# Designing a nanobody against DinB

The target is damage-inducible protein DinB from Flavihumibacter: MKALLLDYASYHIWANEQFYKVLRSLEDDQLKATVSSSFSSLFATILHMWDAESIWWQRVQGKSPVQVPSKNFQDTPLKAMEALLMQGHVWKEWLNAKPEEELLASFSYTNLKGQAFENPLNHLLLHLYNHGTYHRGQLVTILHQLGHTSIPPTDFIVWSRTVRK

The starting nanobody, numbered sequentially along its chain: QVQLQESGGGLVQAGGSLRLSCAASGSISSVIFVGWYRQAPGKQRELVAVIMGEQIYYADSVKGRFTISRDNAKNTVYLQMDSLRPEDTAVYYCNALVYKKGLKEYWGQGTQVTVSS

Predicted complex (target, then binder):
Amino acid sequence: MKALLLDYASYHIWANEQFYKVLRSLEDDQLKATVSSSFSSLFATILHMWDAESIWWQRVQGKSPVQVPSKNFQDTPLKAMEALLMQGHVWKEWLNAKPEEELLASFSYTNLKGQAFENPLNHLLLHLYNHGTYHRGQLVTILHQLGHTSIPPTDFIVWSRTVRK
Amino acid sequence: QVQLQESGGGLVQAGGSLRLSCAASGSISSVIFVGWYRQAPGKQRELVAVIMGEQIYYADSVKGRFTISRDNAKNTVYLQMDSLRPEDTAVYYCNALVYKKGLKEYWGQGTQVTVSS
């Protein structure tokens, strides 16, 4: 269980880094350009990905109320992507220190609407990494809409074959 | 290349305080993450506290007793440890994540904290 989740965490970081390499080649106007998607731009999608990972991190650390990092964010889109990359690494280091039995245990939290939930910790981790994969798919679509056709492959099996060894 | 230097460890009685410092050489102004980890004998290394942009996180075991802070002018991160307990005895490591040509992780050599009863 834990070893596979660590692989997923490592893949997640690598996949986000592949997108960062592409996004570094874009101007701020392109990163902020309005598109027809769940979020209005590459930048808005990145902010959502960062918010989600940060909010879940704060919940597992017992913070209430949580702080939404994008609400007062006034730096560049690339700085938001760097923050997302760093958050992913913090998650992996925390996971590496967790005993296997704690990953099967439930944790309790309250969502932004004040509703209480209880979920297995390993399901939270699956949700976290699956959520990242979902929105990377949207980043691909937005990049195509903006005319960028050279997008690095981020298939899990590509990571497994080339990076993991 | 970045080097991290911890200082401020030592022997202290339970209920006492210590302040750890982590000074970075070579300037890491692009670093948005700095953290403190600890490793007790026979245990895995665990996260203690982290600063990530404007967000600060603490492990449950130290929340309310430890305070992490940053002095950007000195390129230094501090861990103020109050109300120390024998179970806080460990080697404390400074960790920094830097993005340059990818994510790069740097660790200090560690500083021993020993809390006697």
């Amino acid at each position: 269980m834990k070893a596979l989740l660590l692989d997923y965490a490592s893949y997640h970081i690598w996949a986000n880094e592949q997108f960062y390499k592409v996004l570094r080649s874009l101007e701020d106007d392109q990163l902020k350009a309005t598109v027809s998607s769940s979020f209005s731009s590459l930048f808005a999608t990145i902010l959502h990905m960062w918010d989600a990972e940060s909010i879940w991190w704060q919940r597992v650390q017992g913070k209430s109320p949580v702080q939404v990092p994008s609400k007062n964010f006034q730096d560049t889109p690339l700085k938001a992507m760097e923050a997302l990359l760093m958050q992913g690494h913090v998650w992996k280091e925390w996971l590496n220190a967790k005993p296997e039995e704690e990953l099967l245990a439930s944790f309790s939290y309250t969502n932004l609407k004040g509703q209480a939930f209880e979920n297995p910790l390993n399901h939270l981790l699956l949700h976290l990494y699956n959520h990242g994969t979902y929105h990377r798919g949207q980043l691909v679509t937005i990049l195509h809409q903006l005319g960028h056709t050279s997008i690095p492959p981020t298939d899990f099996i590509v990571w497994s074959r080339t990076v993991r060894k | 290349q970045v080097q991290l230097q911890e200082s401020g460890g030592g022997l202290v009685q339970a209920g006492g305080s210590l302040r750890l410092s982590c000074a970075a050489s070579g300037s890491i102004s692009s670093v948005i993450f700095v953290g403190w980890y600890r490793q007790a004998p026979g245990k895995q290394r665990e996260l203690v506290a982290v600063i990530m942009g404007e967000q600060i996180y603490y492990a449950d075991s130290v929340k309310g007793r430890f305070t992490i802070s940053r002095d950007n002018a000195k390129n230094t991160v501090y861990l103020q440890m109050d109300s120390l307990r024998p179970e806080d005895t460990a080697v404390y490591y400074c960790n920094a994540l830097v993005y340059k040509k990818g994510l790069k992780e740097y660790w200090g050599q560690g500083t021993q904290v020993t809390v006697s009863s």

All structures and outcomes here are computed predictions about the binding interface, not measurements.

## M52N and L97Y

The starting nanobody has no reliable pose, so no contacts can be assigned to its CDR2 Met52 or CDR3 Leu97. What do M52N and L97Y do?

The modelled interaction gets stronger, and this design becomes the template for the next step. Asn52 hydrogen bonds to the backbone of target Ala83 and rests against Ala83 and Met86, while Tyr97 meets target Leu85 and His89. A short polar side chain and a broad ring may anchor both loops on one helix, though their effects cannot be separated.

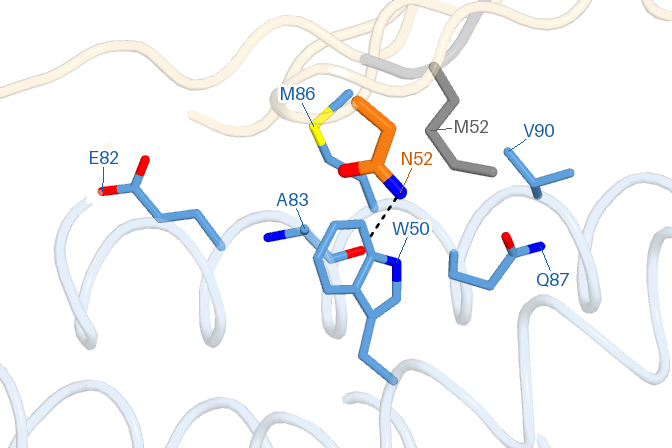
M52N near target Ala83 and Met86, with the old side chain gray, the new one orange and target residues blue. The close-ups each come from a single predicted structure, whose polar contacts are dashed; the text counts only contacts that most of the models share.

## I32L and N52L

CDR1 Ile32 lies against target Glu82 and Met86, and Asn52 holds its hydrogen bond to target Ala83. What if both become leucine?

The pair is predicted to be severely damaging, and the template stays. No dependable pose remains. Leucine cannot make asparagine's side-chain hydrogen bond and branches differently from isoleucine, so either replacement could be responsible.

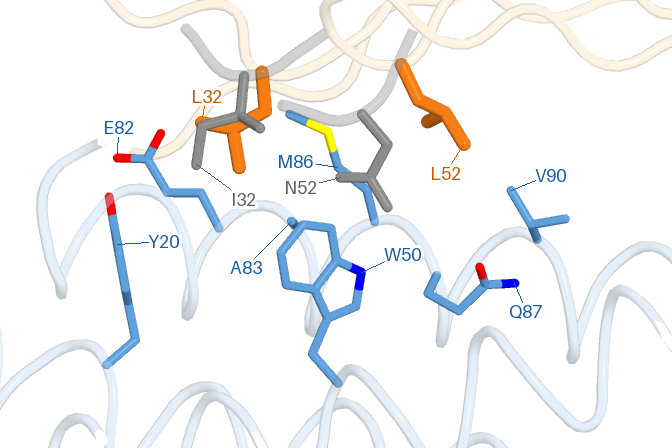
N52L and I32L near target Glu82, Ala83 and Met86.

## E54V

Glu54 in CDR2 only grazes target Asn72. How does valine fare there?

E54V is predicted to boost binding greatly and joins the template. Val54 nestles against target Trp50, Phe73 and Ala83, a nonpolar patch that probably suits a small hydrophobic side chain much better than a charged one. The pose also shifts: Ile32 trades target Met86 for Tyr20 and Leu85, and Phe33 reaches Met86.

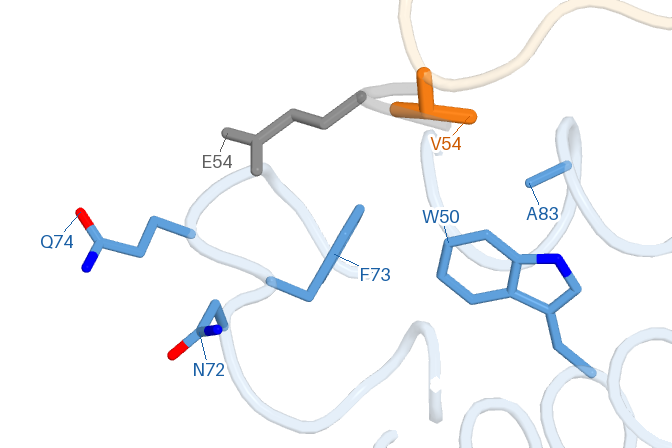
E54V near target Trp50, Asn72, Phe73 and Ala83.

## I56L and Y99W

CDR2 Ile56 brushes target Met86, while CDR3 Tyr99 rests on target Tyr20 and Arg24. What follows from I56L and Y99W?

They are expected to hurt badly and are dropped. Leu56 has no lasting contact. Trp99 keeps the tyrosine's partners and adds target Lys21, but the nanobody moves and Phe33 loses target Met86 and His89. That displacement may cost more than the larger ring gains.

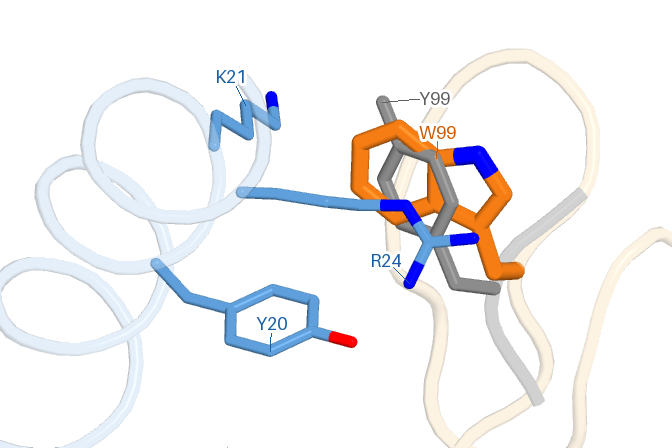
Y99W near target Tyr20, Lys21 and Arg24.

## G102D and L103F

In CDR3, Gly102 has no consistent partner and Leu103 touches target Glu17 and Tyr20. What happens with G102D and L103F?

Together they are predicted to be advantageous, and both enter the template. Asp102 forms a salt bridge with target Lys21. Phe103 keeps the leucine's contacts and extends to target Lys21 and Leu85, and Tyr99 now meets Lys21 too. Charge pairing and broader packing are both plausible contributors.

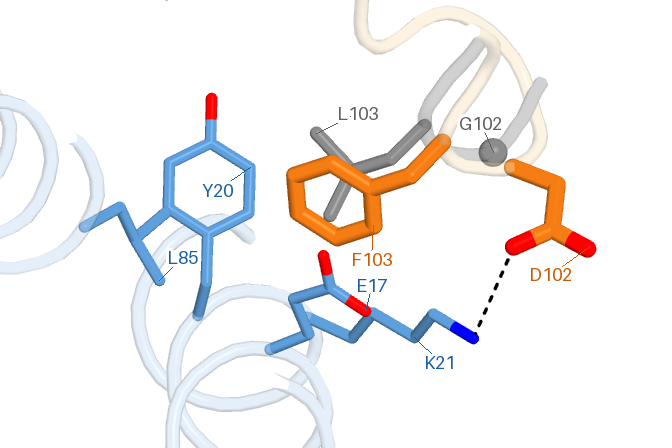
L103F and G102D near target Glu17, Tyr20, Lys21 and Leu85.

## I32V and F33W

Ile32 touches target Tyr20, Glu82 and Leu85, and its CDR1 neighbor Phe33 covers target Met86 and His89. What if the first shrinks and the second grows?

The exchange is predicted to be tolerated, with no real gain, so the template stands. Val32 keeps only target Glu82, while Trp33 adds Leu85 to the phenylalanine's contacts. The larger ring may make up for what the shorter side chain gives away.

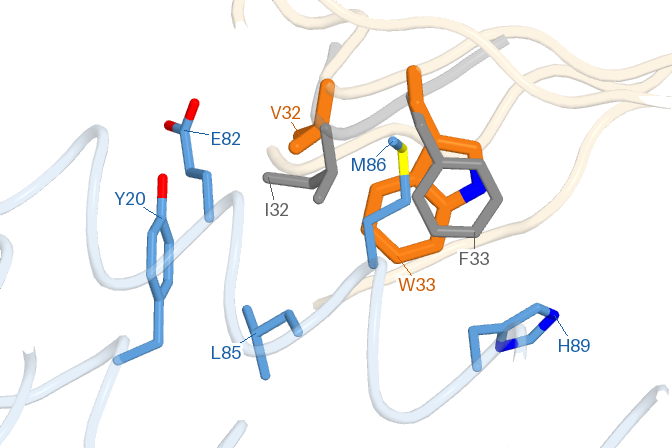
F33W and I32V near target Glu82, Leu85, Met86 and His89.

## S30D and Y99H

CDR1 Ser30 is just within reach of target Arg24, and Tyr99 lies along target Tyr20, Lys21 and Arg24. What is the effect of S30D and Y99H?

The modelled interaction stays about the same, and neither is kept. Asp30 makes a salt bridge with target Arg24, and His99 hydrogen bonds to it while preserving the tyrosine's packing partners. These polar contacts may do little more than repay the cost of displacing water.

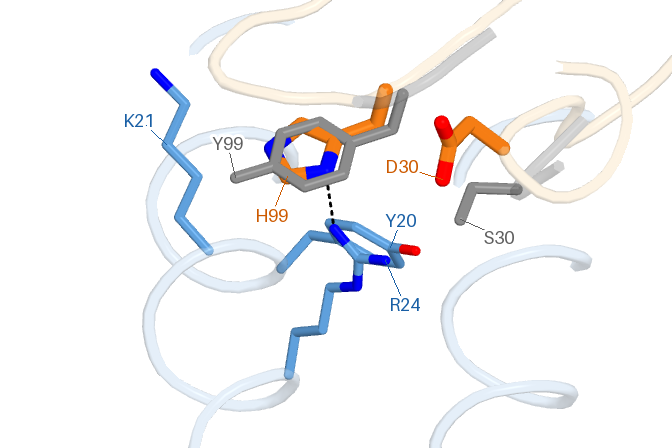
Y99H and S30D near target Tyr20, Lys21 and Arg24.

## V31I and N52D

CDR1 Val31 skims target Glu82, and Asn52 by now touches only target Met86. Do V31I and N52D matter?

They are expected to make little difference, leaving the template unchanged. Ile31 finds no regular partner, and Asp52 stays on target Met86, probably because it is so close to asparagine in shape. The binder's Gln55 gains contacts with target Ala83 and Met86, without a net benefit.

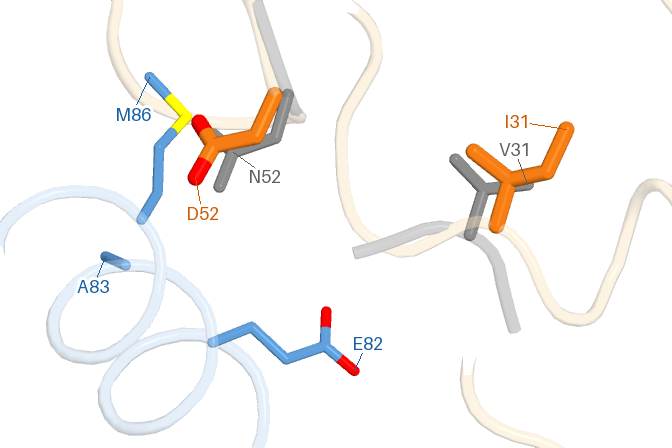
N52D and V31I near target Glu82, Ala83 and Met86.

## I56F and F103Y

Ile56 sits at the fringe of target Met86, while Phe103 contacts target Glu17, Tyr20, Lys21 and Leu85. How do I56F and F103Y turn out?

They are predicted to diminish binding sharply and are discarded. The model no longer settles on a pose, so there are no contacts to explain the loss. A hydroxyl at 103 might crowd its site, or a ring at 56 might disturb CDR2.

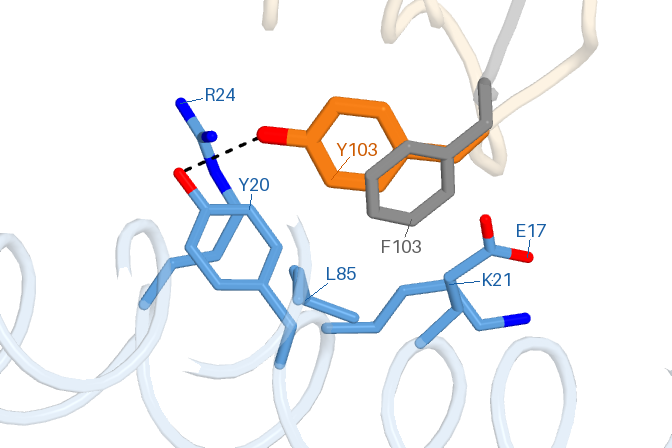
F103Y near target Glu17, Tyr20, Lys21 and Leu85.

## F33L and Y99R

Phe33 rests on target Met86 and His89, and Tyr99 on target Tyr20, Lys21 and Arg24. What comes of replacing these rings with leucine and arginine?

The modelled interaction gets much weaker, so both rings stay. Leu33 loses steady contact. Arg99 moves to a salt bridge with target Glu82, close to the like charge of Lys79. In the shifted pose, Val54 leaves target Trp50 and Val50 leaves target Met86. The new charge pair seems a poor substitute for the lost packing.

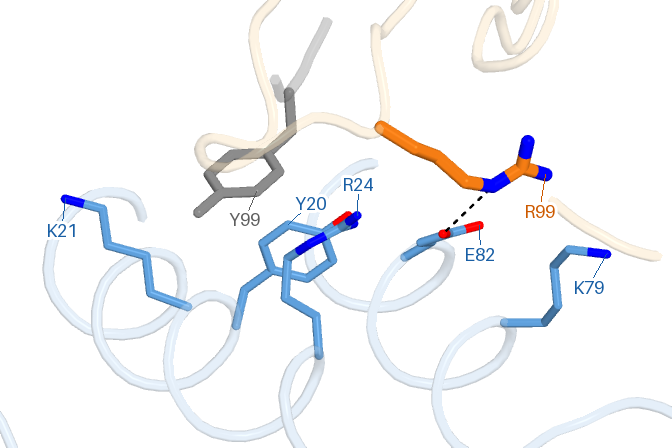
Y99R near target Tyr20, Lys21, Arg24, Lys79 and Glu82.

## E105N

Glu105 in CDR3 makes no sustained contact with the target. Does removing its charge change anything?

E105N is predicted to be tolerated but no better, and is not adopted. Asn105 is equally unengaged, which suggests that this position contributes little to the interface.

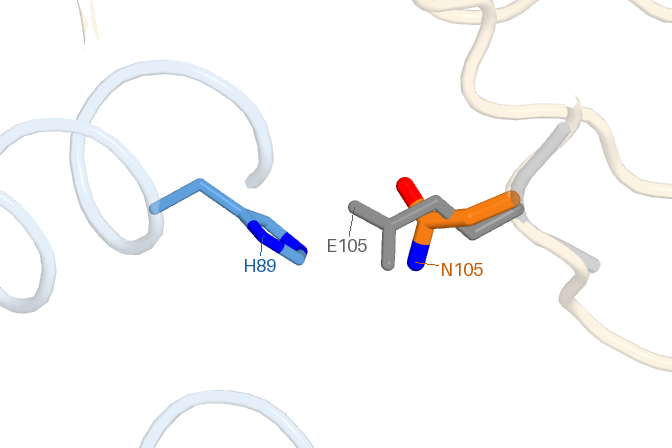
E105N near target His89.

## V50D and Y99W

CDR2 Val50 leans on target Met86, and Tyr99 spans target Tyr20, Lys21 and Arg24. What do aspartate and tryptophan do in their places?

This combination is expected to hurt greatly, and the template is retained. No credible pose emerges. Pressing a charge against methionine is probably costly, but Y99W also featured in an earlier large loss, so V50D cannot be singled out.

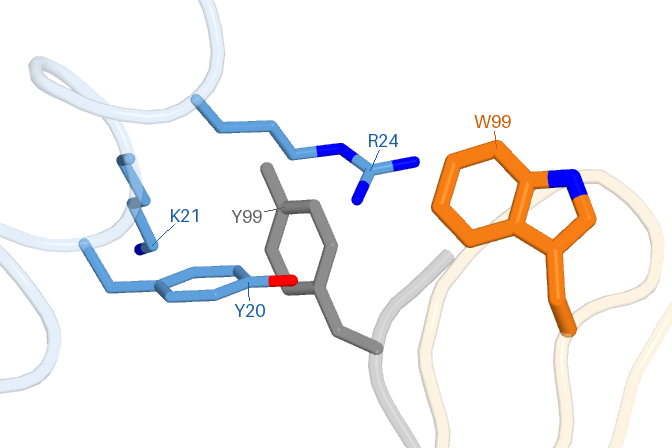
Y99W overlaid on the template's pose, near target Tyr20, Lys21 and Arg24.

## I32V and Y57F

Ile32 contacts target Tyr20, Glu82 and Leu85, while CDR2 Tyr57 meets target Trp57 and Val90. What if each is trimmed, through I32V and Y57F?

Predicted binding is essentially unchanged, as is the template. Val32 again holds only target Glu82, whereas Phe57 adds target Met86 and Gln87 to the tyrosine's partners. A gain at one position may offset a loss at the other, or both may be nearly neutral.

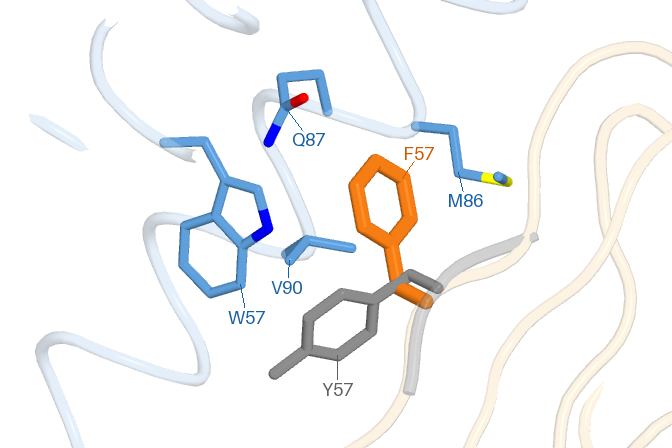
Y57F near target Trp57, Met86, Gln87 and Val90.

## N52W and Q55M

Asn52 touches target Met86, and CDR2 Gln55 both rests on and hydrogen bonds to target Trp50. How does the loop take N52W and Q55M?

The replacements are predicted to be highly damaging and are left behind. Trp52 spreads over target Lys79, Glu82, Ala83 and Met86, and Met55 stays on Trp50 without the hydrogen bond. Meanwhile Val54 loses target Trp50, Phe73 and Ala83. The bulky tryptophan may pry it off that patch, though Q55M could contribute.

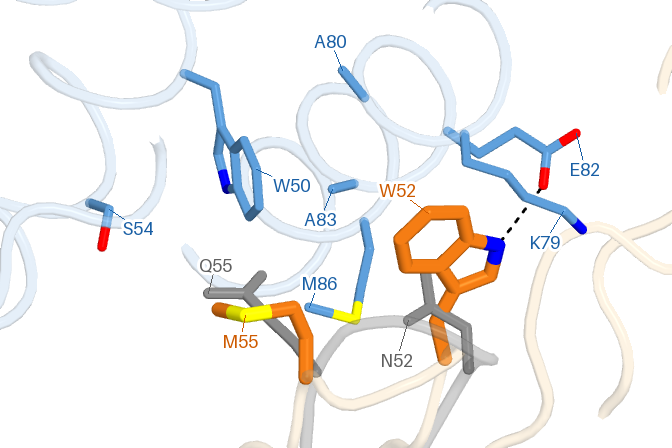
N52W and Q55M near target Trp50, Lys79, Glu82, Ala83 and Met86.

## G53S and Y57F

CDR2 Gly53 has no stable contact, and Tyr57 lies against target Trp57 and Val90. What does G53S do alongside Y57F?

The pair is expected to help, and both join the template. Ser53 only grazes target Lys79, while Phe57 again covers target Trp57, Met86, Gln87 and Val90. Gln55 gains packing on target Ala83 and Met86 and a hydrogen bond to the Ala83 backbone. Serine may steady the loop while phenylalanine suits the largely nonpolar surface. The cause is uncertain, since Y57F and these Gln55 contacts each appeared earlier without a net gain.

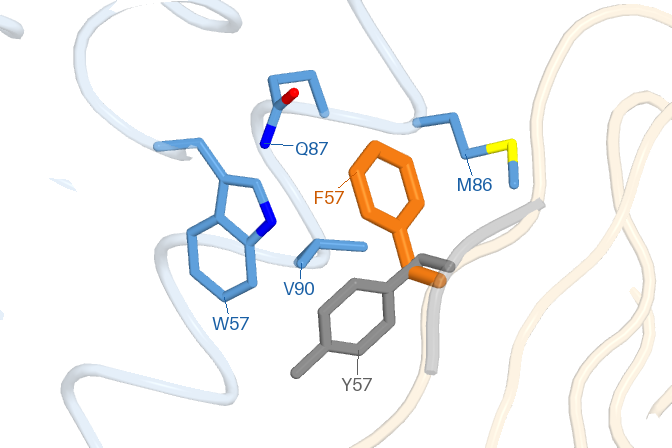
Y57F near target Trp57, Met86, Gln87 and Val90.

## V34T

CDR1 Val34 has no persistent contact with the target. What does a polar residue of similar shape do here?

The modelled interaction hardly changes, and valine stays. Thr34 does not engage the target either, and its similar branching probably preserves the local structure.

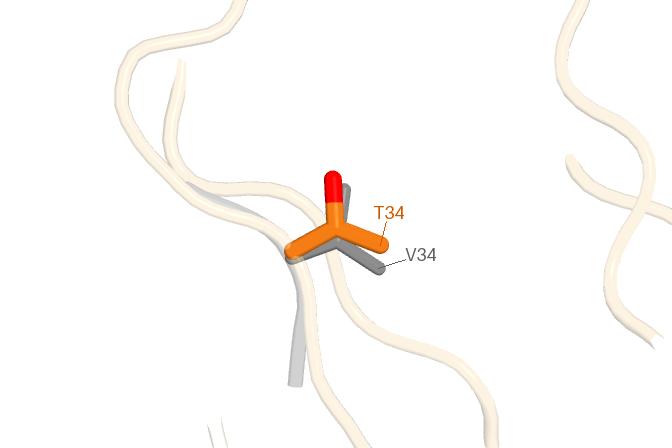
V34T, with no target residue close enough to be drawn.

## V54I

Val54 sits against target Trp50, Phe73 and Ala83. What happens when it grows by one carbon?

V54I is predicted to be tolerated without an advantage, so the template keeps valine. Ile54 touches the same target residues. The patch appears to accept either branched hydrophobic side chain.

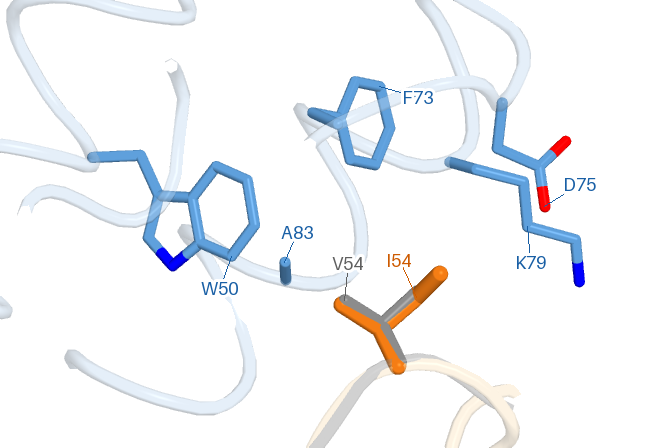
V54I near target Trp50, Phe73 and Ala83.

## F33M and S53W

Phe33 covers target Met86 and His89, and Ser53 makes glancing contact with target Lys79. Where do F33M and S53W lead?

They are predicted to diminish binding and are not carried forward. Met33 keeps the phenylalanine's partners and Trp53 settles on target Lys79, but Gln55 loses its hydrogen bond to target Trp50 and its packing on Ala83 and Met86. Bulk at 53 may distort CDR2, or methionine may pack less well than a ring.

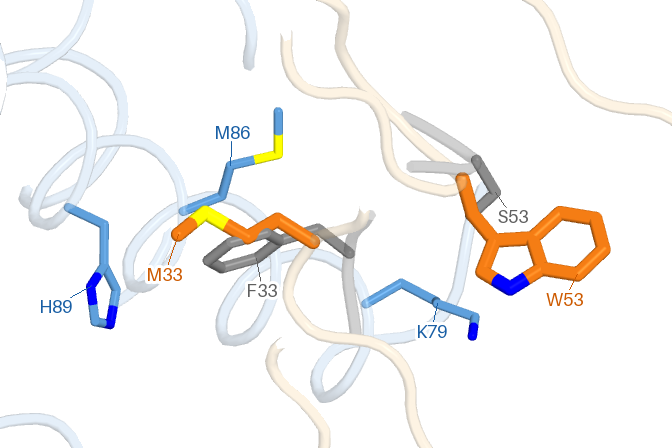
F33M and S53W near target Lys79, Met86 and His89.

## The resulting design

The best design carries M52N, G53S, E54V, Y57F, L97Y, G102D and L103F. It has a confidently modelled interface and is predicted to bind far better than the starting nanobody.

Its sequence is: QVQLQESGGGLVQAGGSLRLSCAASGSISSVIFVGWYRQAPGKQRELVAVINSVQIFYADSVKGRFTISRDNAKNTVYLQMDSLRPEDTAVYYCNAYVYKKDFKEYWGQGTQVTVSS

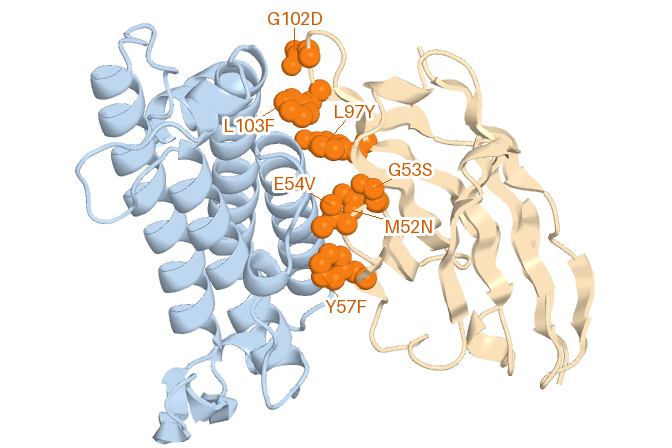
The whole final complex, with the target pale blue, the binder pale orange and side chains that differ from the start as orange spheres.

## What this target wants from a binder

The predictions favor a binder that covers the helix around target Met86, which is met by the nanobody's Phe33, Val50, Asn52, Gln55 and Phe57. On the same helix, binder Ile32 touches Glu82, and framework Tyr37 and Leu47 rest on Glu93.

In CDR2, the clearest preference is for valine or isoleucine at 54, against target Trp50, Phe73 and Ala83. Around it, the models favor a short polar residue at 52, a small one at 53, glutamine at 55 to hydrogen bond with target Trp50 and the Ala83 backbone, and phenylalanine at 57 against target Trp57 and Val90.

Elsewhere the favored side chains are mostly aromatic: a ring at 33 over target Met86 and His89, Tyr97 hydrogen bonding to target Glu17 and His89, tyrosine or histidine at 99 along target Tyr20, Lys21 and Arg24, and Phe103 reaching from target Tyr20 to Leu85. Asp102 complements target Lys21.

The predictions argue against large hydrophobic residues at 52 or 53, a charge at 50, loss of the ring at 33, tryptophan or arginine at 99, tyrosine at 103, and leucine or phenylalanine at 56. Each of these was tested with a second replacement, so the warnings are tentative. Throughout, new contacts bring no predicted benefit when they come at the expense of the packing at 33 or 54.